Biochemist: The target is nicotinic acid mononucleotide adenyltransferase from Flavobacteriales: MRKIVLVLMMLFVGLVYSQEDKKVTYEQKGDLVQATYYYDNGQVEQQGFFKQEKLHGEWKYYNEEGKEIAVGSYNLGKKVGKWTFKNDDSTKEVEYLDGKVINVSEVANSGS

The starting binder is a nanobody, numbered sequentially along its chain: QVQLQESGGGLEQAGDSLRLSCAASGLTSSSYVLGWFRQAPGKEREFVAYISSIGGSTYYTNSVKGRFTISRDNAKNTVYLQMNSLKPEDTAVYYCARSISLINSDDEHTYRYWGQGTQVTVSS

The predicted pose of the binder on its target:
Amino acid sequence: MRKIVLVLMMLFVGLVYSQEDKKVTYEQKGDLVQATYYYDNGQVEQQGFFKQEKLHGEWKYYNEEGKEIAVGSYNLGKKVGKWTFKNDDSTKEVEYLDGKVINVSEVANSGS
Amino acid sequence: QVQLQESGGGLEQAGDSLRLSCAASGLTSSSYVLGWFRQAPGKEREFVAYISSIGGSTYYTNSVKGRFTISRDNAKNTVYLQMNSLKPEDTAVYYCARSISLINSDDEHTYRYWGQGTQVTVSS
Repeated sequence: MRKIVLVLMMLFVGLVYSQEDKKVTYEQKGDLVQATYYYDNGQVEQQGFFKQEKLHGEWKYYNEEGKEIAVGSYNLGKKVGKWTFKNDDSTKEVEYLDGKVINVSEVANSGS
Repeated sequence: QVQLQESGGGLEQAGDSLRLSCAASGLTSSSYVLGWFRQAPGKEREFVAYISSIGGSTYYTNSVKGRFTISRDNAKNTVYLQMNSLKPEDTAVYYCARSISLINSDDEHTYRYWGQGTQVTVSS
């Protein structure tokens, strides 16, 4: 029974399936798996890639209104490069080298 | 808006136990990560532990592993930090924080919402 359920779930790439009260879809893209997580209201919460079952590539994060609130990249589970985190009043940019913070800057948002 | 309120701090003696609470309100997703950070006088704020809503995964900084336990009560939207075998080095203001998403780390920059902190003082 468990084996049959596992196989069926693996055969429905890109389908939304319930797992412990959350909605997530997976789509195979070459050697990457694109994952999309959803809020209860159906809006995208976050989307990005896995490689070898680790966070990899670009990941984007959204609020429940669909606005991007963060974006950055992973290399096999470690944050790398420039990450941008947006608050209502400011944008924070954090530079990572192999998971370590090497620079932080923050500027007020100009959307008055 | 997400709001976080810590409670349970106080003055303890080395070897004692203390439980901190973090009550969260304004949550708009069942998928979140809550973390505990602390800041000792004159030091940078440091990660202590986090718990993820997915599967209840936990992670601890090395200095508290085996002594501190993070847990959650979803019905109360509350996360706890049970601190056993307290040491003077645990003296700090403890902050709870909520990440931007399900996927998180020991990096404070990924936490969007922060409480005001609760003081824990451990005397020798």

Where does it sit?

Structural biologist: Mainly on target strands bearing Y37, L55, Y61, F85 and Y96, with K79 in a nearby loop. The binder's CDR3 makes most contacts. All structures and outcomes here are computed, so experiments might disagree.

Biochemist: Would I regret ordering S31N with T110K?

Structural biologist: Probably; predicted binding gets much worse. In CDR1, S31 grazes target E45, while T110 in CDR3 rests against target K79. The variant cannot be placed reliably. Two neighbouring lysines might repel, but this trial cannot separate the edits.

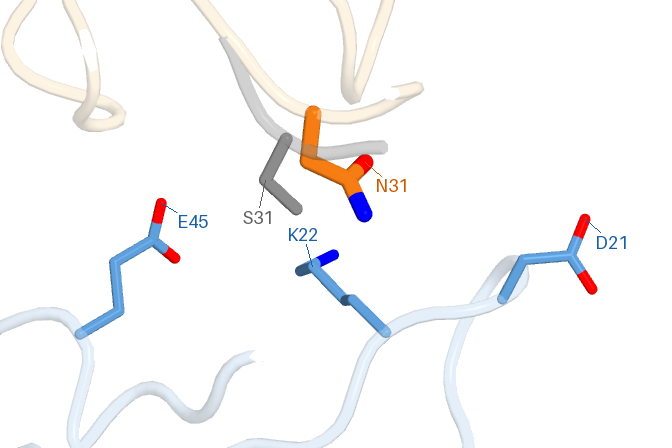
S31N laid onto the earlier pose, with the old side chain gray, the new one orange and target D21, K22 and E45 blue. Each close-up shows one of several predicted models, with close polar atoms joined by dashes; the text follows the consensus of the predictions, so the two can differ.

Biochemist: Does the binder attach better after L102H and S105W?

Structural biologist: No, it is predicted to attach less well. In CDR3, L102 lies against target Y37 and S105 hydrogen-bonds to target K79. The new contacts are uncertain; histidine's polarity or tryptophan's bulk could be responsible.

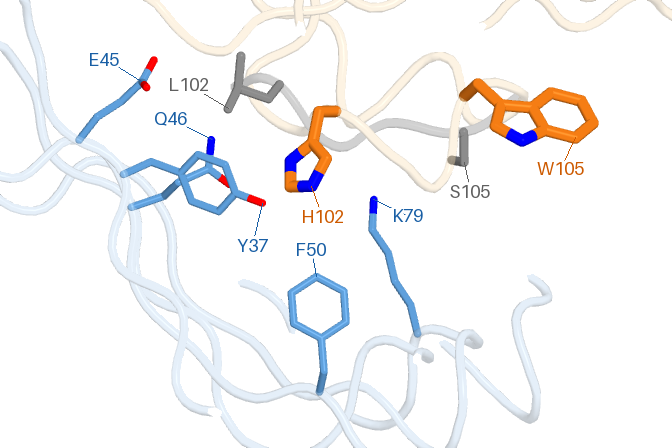
L102H and S105W, with target Y37, Q46 and K79.

Biochemist: Judge S101T with D107P: does binding drop?

Structural biologist: Yes, predicted binding drops. In CDR3, S101 touches target Y61 and D107 hydrogen-bonds to target Y96. No dependable pose emerges, though proline cannot supply that side-chain bond and might distort the loop.

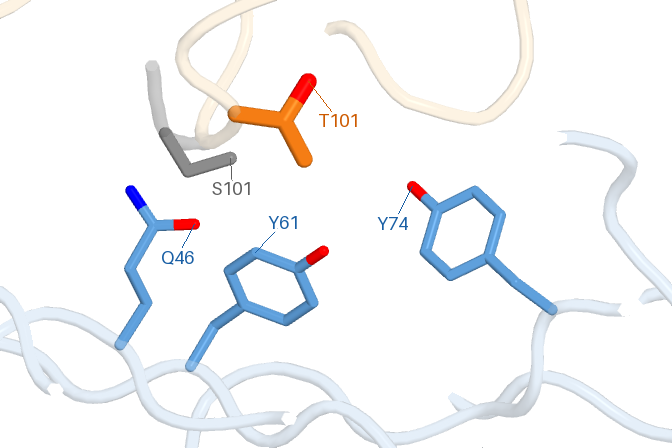
S101T laid onto the earlier pose, with target Q46, Y61 and Y74.

Biochemist: Would I regret D107Y with R112E?

Structural biologist: Probably; modelled binding falls sharply. Besides replacing the partner of target Y96, this removes a CDR3 arginine that lies along target I69 and hydrogen-bonds to target K86's backbone. Either loss might matter, but the new arrangement is unresolved.

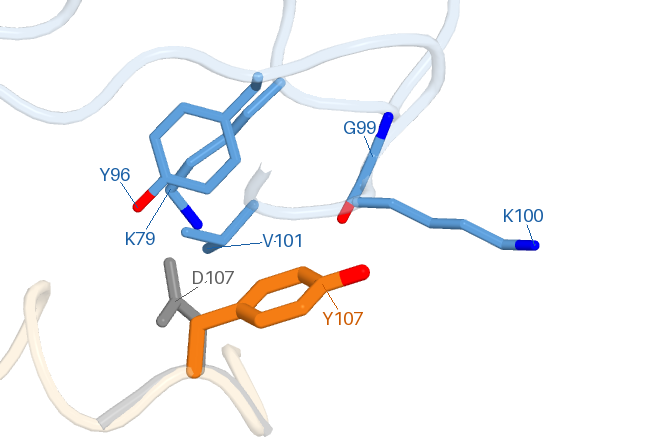
D107Y laid onto the earlier pose, with target K79, Y96 and V101.

Biochemist: Does it attach better with T110V and R112K?

Structural biologist: No, less well in the prediction. Valine removes a hydroxyl beside target K79, and lysine may not reproduce arginine's bond to target K86. Without a trustworthy pose, both explanations are tentative.

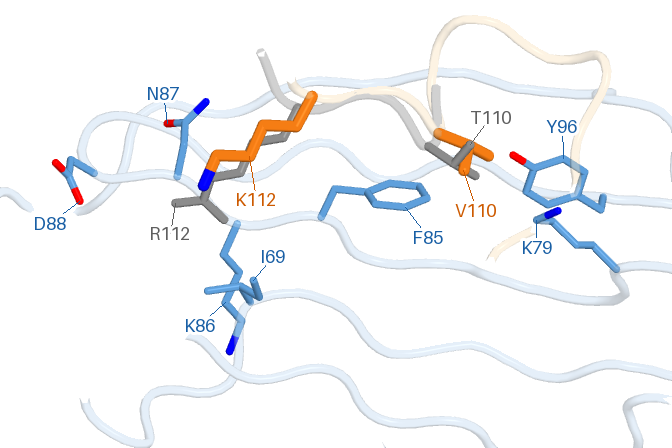
T110V and R112K, with target I69, K79 and K86.

Biochemist: Does binding drop with I103V and H109F?

Structural biologist: No, predicted binding climbs, making this the current lead. In CDR3, V103 keeps isoleucine's contact with target L55. F109 retains histidine's contacts with target V94, V101 and V104, and adds target F85 and K92. Phenylalanine plausibly suits this largely hydrophobic patch, although neither edit is tested alone.

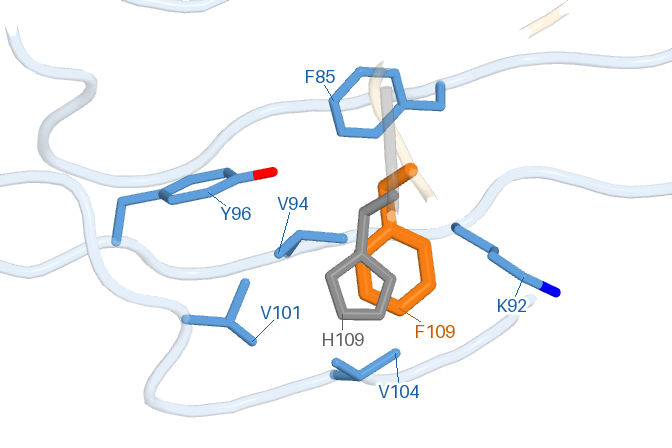
H109F, with target F85, K92, V94, V101 and V104.

Biochemist: Is F109W something I'd regret?

Structural biologist: Probably; computed binding is far worse. Phenylalanine nestles among the target's valines and F85, whereas the tryptophan variant has no convincing placement. The larger ring may simply not fit.

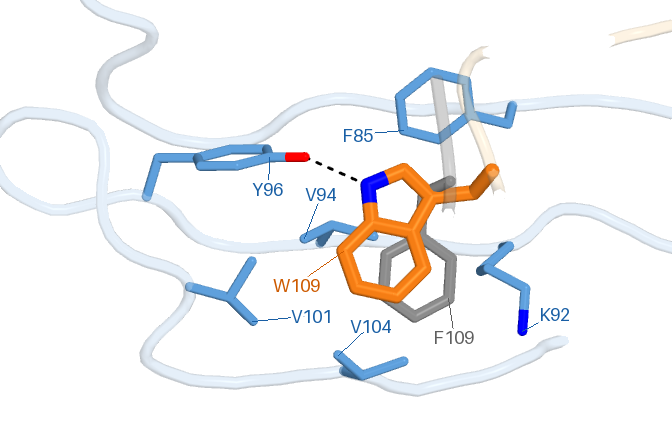
F109W, with target F85, V94, V101 and V104.

Biochemist: Does L102I make it attach better?

Structural biologist: No, it is expected to attach about as before, so leucine stays. In the current lead, L102 touches target Y37 and Q46; isoleucine keeps only Y37 as the pose shifts. Hydrophobic contact with that ring may be enough.

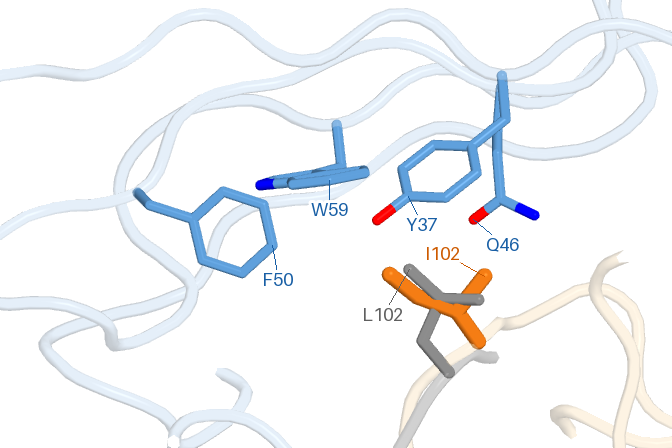
L102I, with target Y37, Q46 and F50.

Biochemist: Judge D107R with R112L: does binding drop?

Structural biologist: Yes, steeply in the prediction. The current lead's D107 forms a salt bridge with target K79, which arginine could turn into repulsion. Leucine also cannot make R112's side-chain bond to target K86. Where the variant sits is unclear.

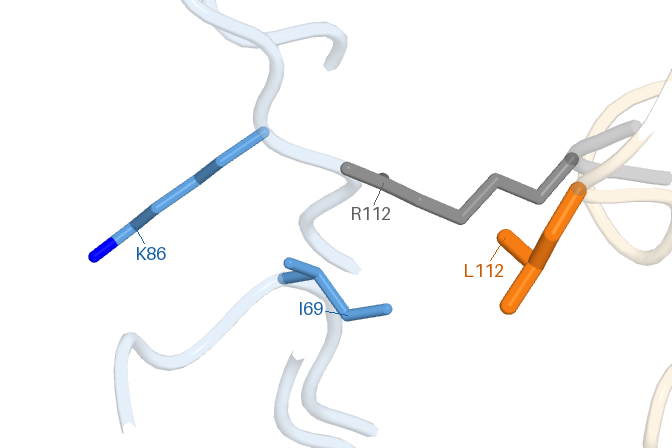
R112L laid onto the earlier pose, with target I69 and K86.

Biochemist: Would I regret ordering T28V with T110Y?

Structural biologist: Probably; predicted binding is much weaker. In the current lead, CDR1's T28 only brushes target Y39 and E64, while T110 meets target K79. Tyrosine might crowd that spot, or T28's hydroxyl might matter; there is no reliable pose to decide.

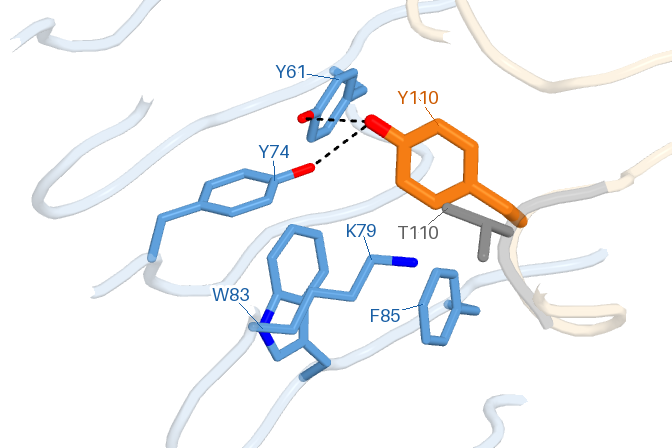
T110Y, with target Y61, K79 and F85.

Biochemist: Does it attach better after S29T and S101R?

Structural biologist: No, it is modelled to attach less well. CDR1's position 29 loses its faint contact with target E45. Position 101 trades a hydrogen bond to target Y74 for salt bridges to target D21 and E45, plus packing against target Y37. The pose shifts, so those bridges may come at the expense of overall fit.

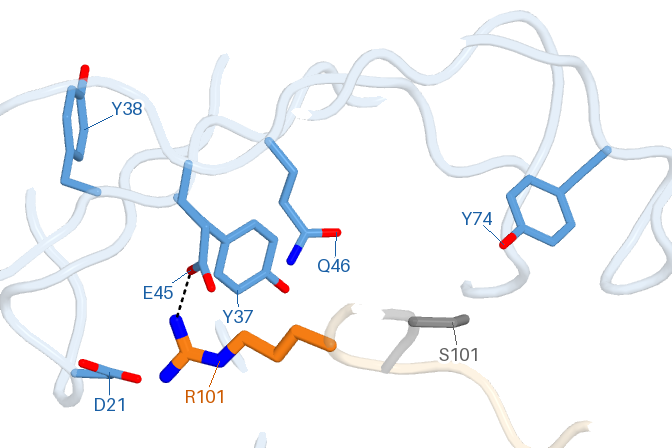
S101R, with target D21, Y37, E45 and Y74.

Biochemist: Does binding drop with F109L and R112Y?

Structural biologist: Yes, computed binding drops. L109 keeps target K92 and V94 but loses F85, V101 and V104. Y112 still touches target I69, without the bond to K86. These losses apparently outweigh a new hydrogen bond from binder V2's backbone to target E64.

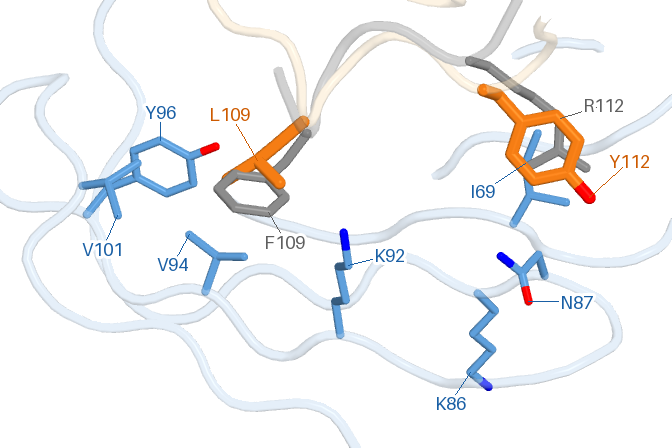
F109L and R112Y, with target I69, K86, K92 and V94.

Biochemist: Would I regret S31N with R112Y?

Structural biologist: Not really; predicted binding is about unchanged, and neither edit is kept. N31 skims target Y37, E45 and Q46, where serine has no steady contact. Y112 loses the bond to target K86 but lies against target I69 and N87. This tolerance suggests, without isolating them, that T110K and F109L are the costlier edits in their pairs.

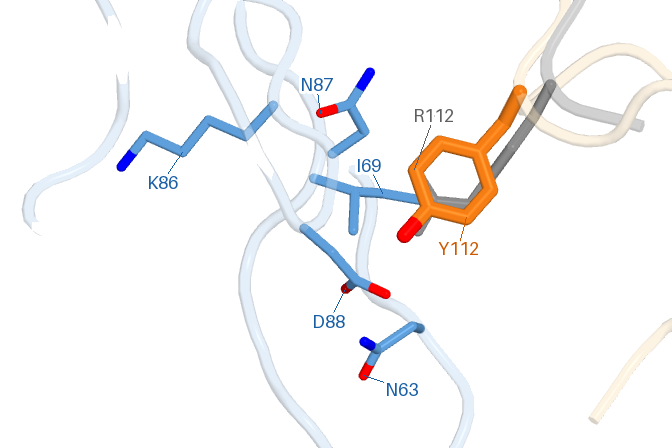
R112Y, with target I69, K86 and N87.

Biochemist: Does it attach better with T110D?

Structural biologist: Yes, it is predicted to attach better, and this becomes the current lead. Threonine merely rests against target K79, whereas aspartate forms a salt bridge with it. Complementary charge is the likely reason, consistent with the setbacks in pairs carrying lysine, valine or tyrosine here.

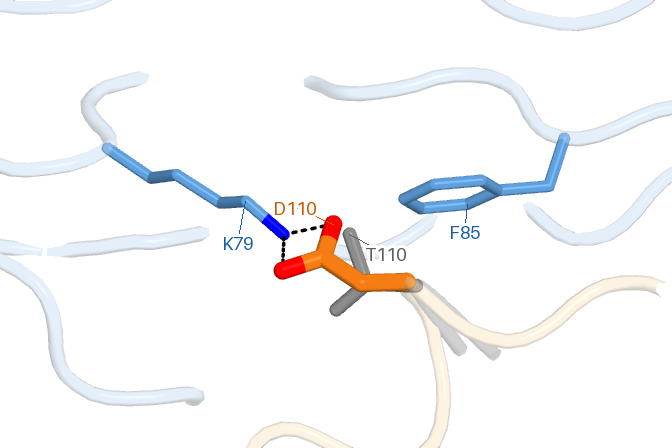
T110D, with target K79 and F85.

Biochemist: Judge G55S with R98Q: does binding drop?

Structural biologist: No, modelled binding climbs, and both edits join the current lead. Neither position 55 in CDR2 nor 98 in CDR3 contacts the target steadily, before or after. The pose shifts and binder S29 loses a hydrogen bond to target E45, so the contacts do not explain the gain.

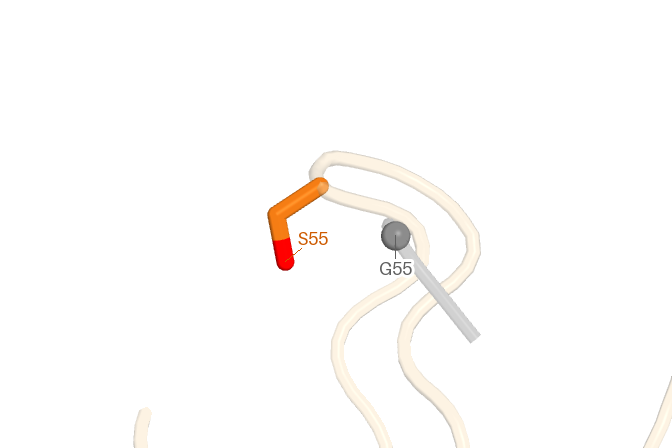
G55S, with no target residue close enough to draw.

Biochemist: Would I regret S31E with S57T?

Structural biologist: Probably; predicted binding gets far worse. Position 31 still only grazes target E45, and CDR2's position 57 has no lasting contact either way. The pose moves, and binder I100 loses its packing against target F85. Repulsion between the glutamates could contribute, but neither edit is isolated.

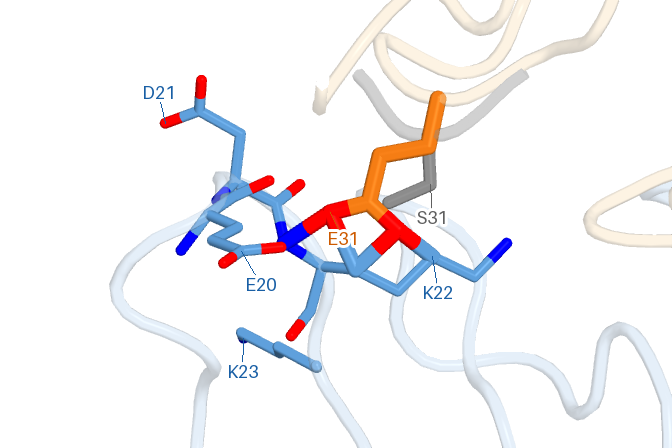
S31E, with target E20, D21, K22 and K23.

Biochemist: Which design comes out best?

Structural biologist: The one carrying G55S, R98Q, I103V, H109F and T110D. It is predicted to bind far better than the start, with moderate confidence in its interface: QVQLQESGGGLEQAGDSLRLSCAASGLTSSSYVLGWFRQAPGKEREFVAYISSISGSTYYTNSVKGRFTISRDNAKNTVYLQMNSLKPEDTAVYYCAQSISLVNSDDEFDYRYWGQGTQVTVSS

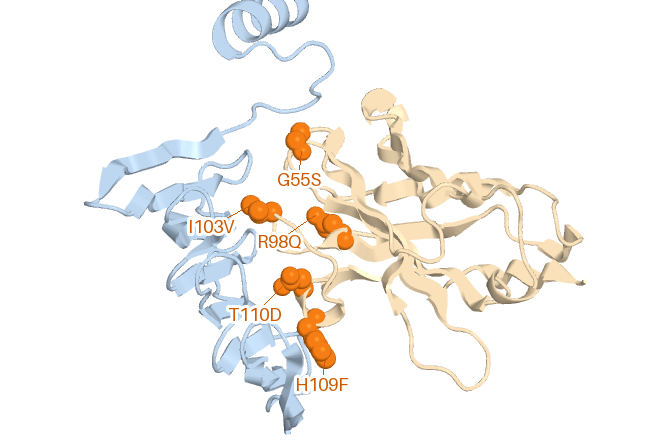
The final complex, with the target pale blue, the binder pale orange and side chains that differ from the start as orange spheres.

Biochemist: What does this target want from a binder?

Structural biologist: The predictions favor a CDR3 combining hydrophobic packing with well-placed acids. Binder F109 covers target F85, K92, V94, V101 and V104. Aliphatic side chains at binder positions 100, 102 and 103 meet target Y61, Y37 and L55, respectively. Binder D107 and D110 both pair with target K79, and D107 also hydrogen-bonds to target Y96. Binder R112 engages target I69 and the K86 backbone, though tyrosine appears tolerable there. From CDR1, T28 adds hydrogen bonds to target E64 and the D40 backbone.

They disfavor tryptophan at binder position 109. Less certainly, because the edits come paired, they argue against leucine there, positive charge or bulky rings facing target K79, proline at 107, arginine at 101, and glutamate at 31 or 112.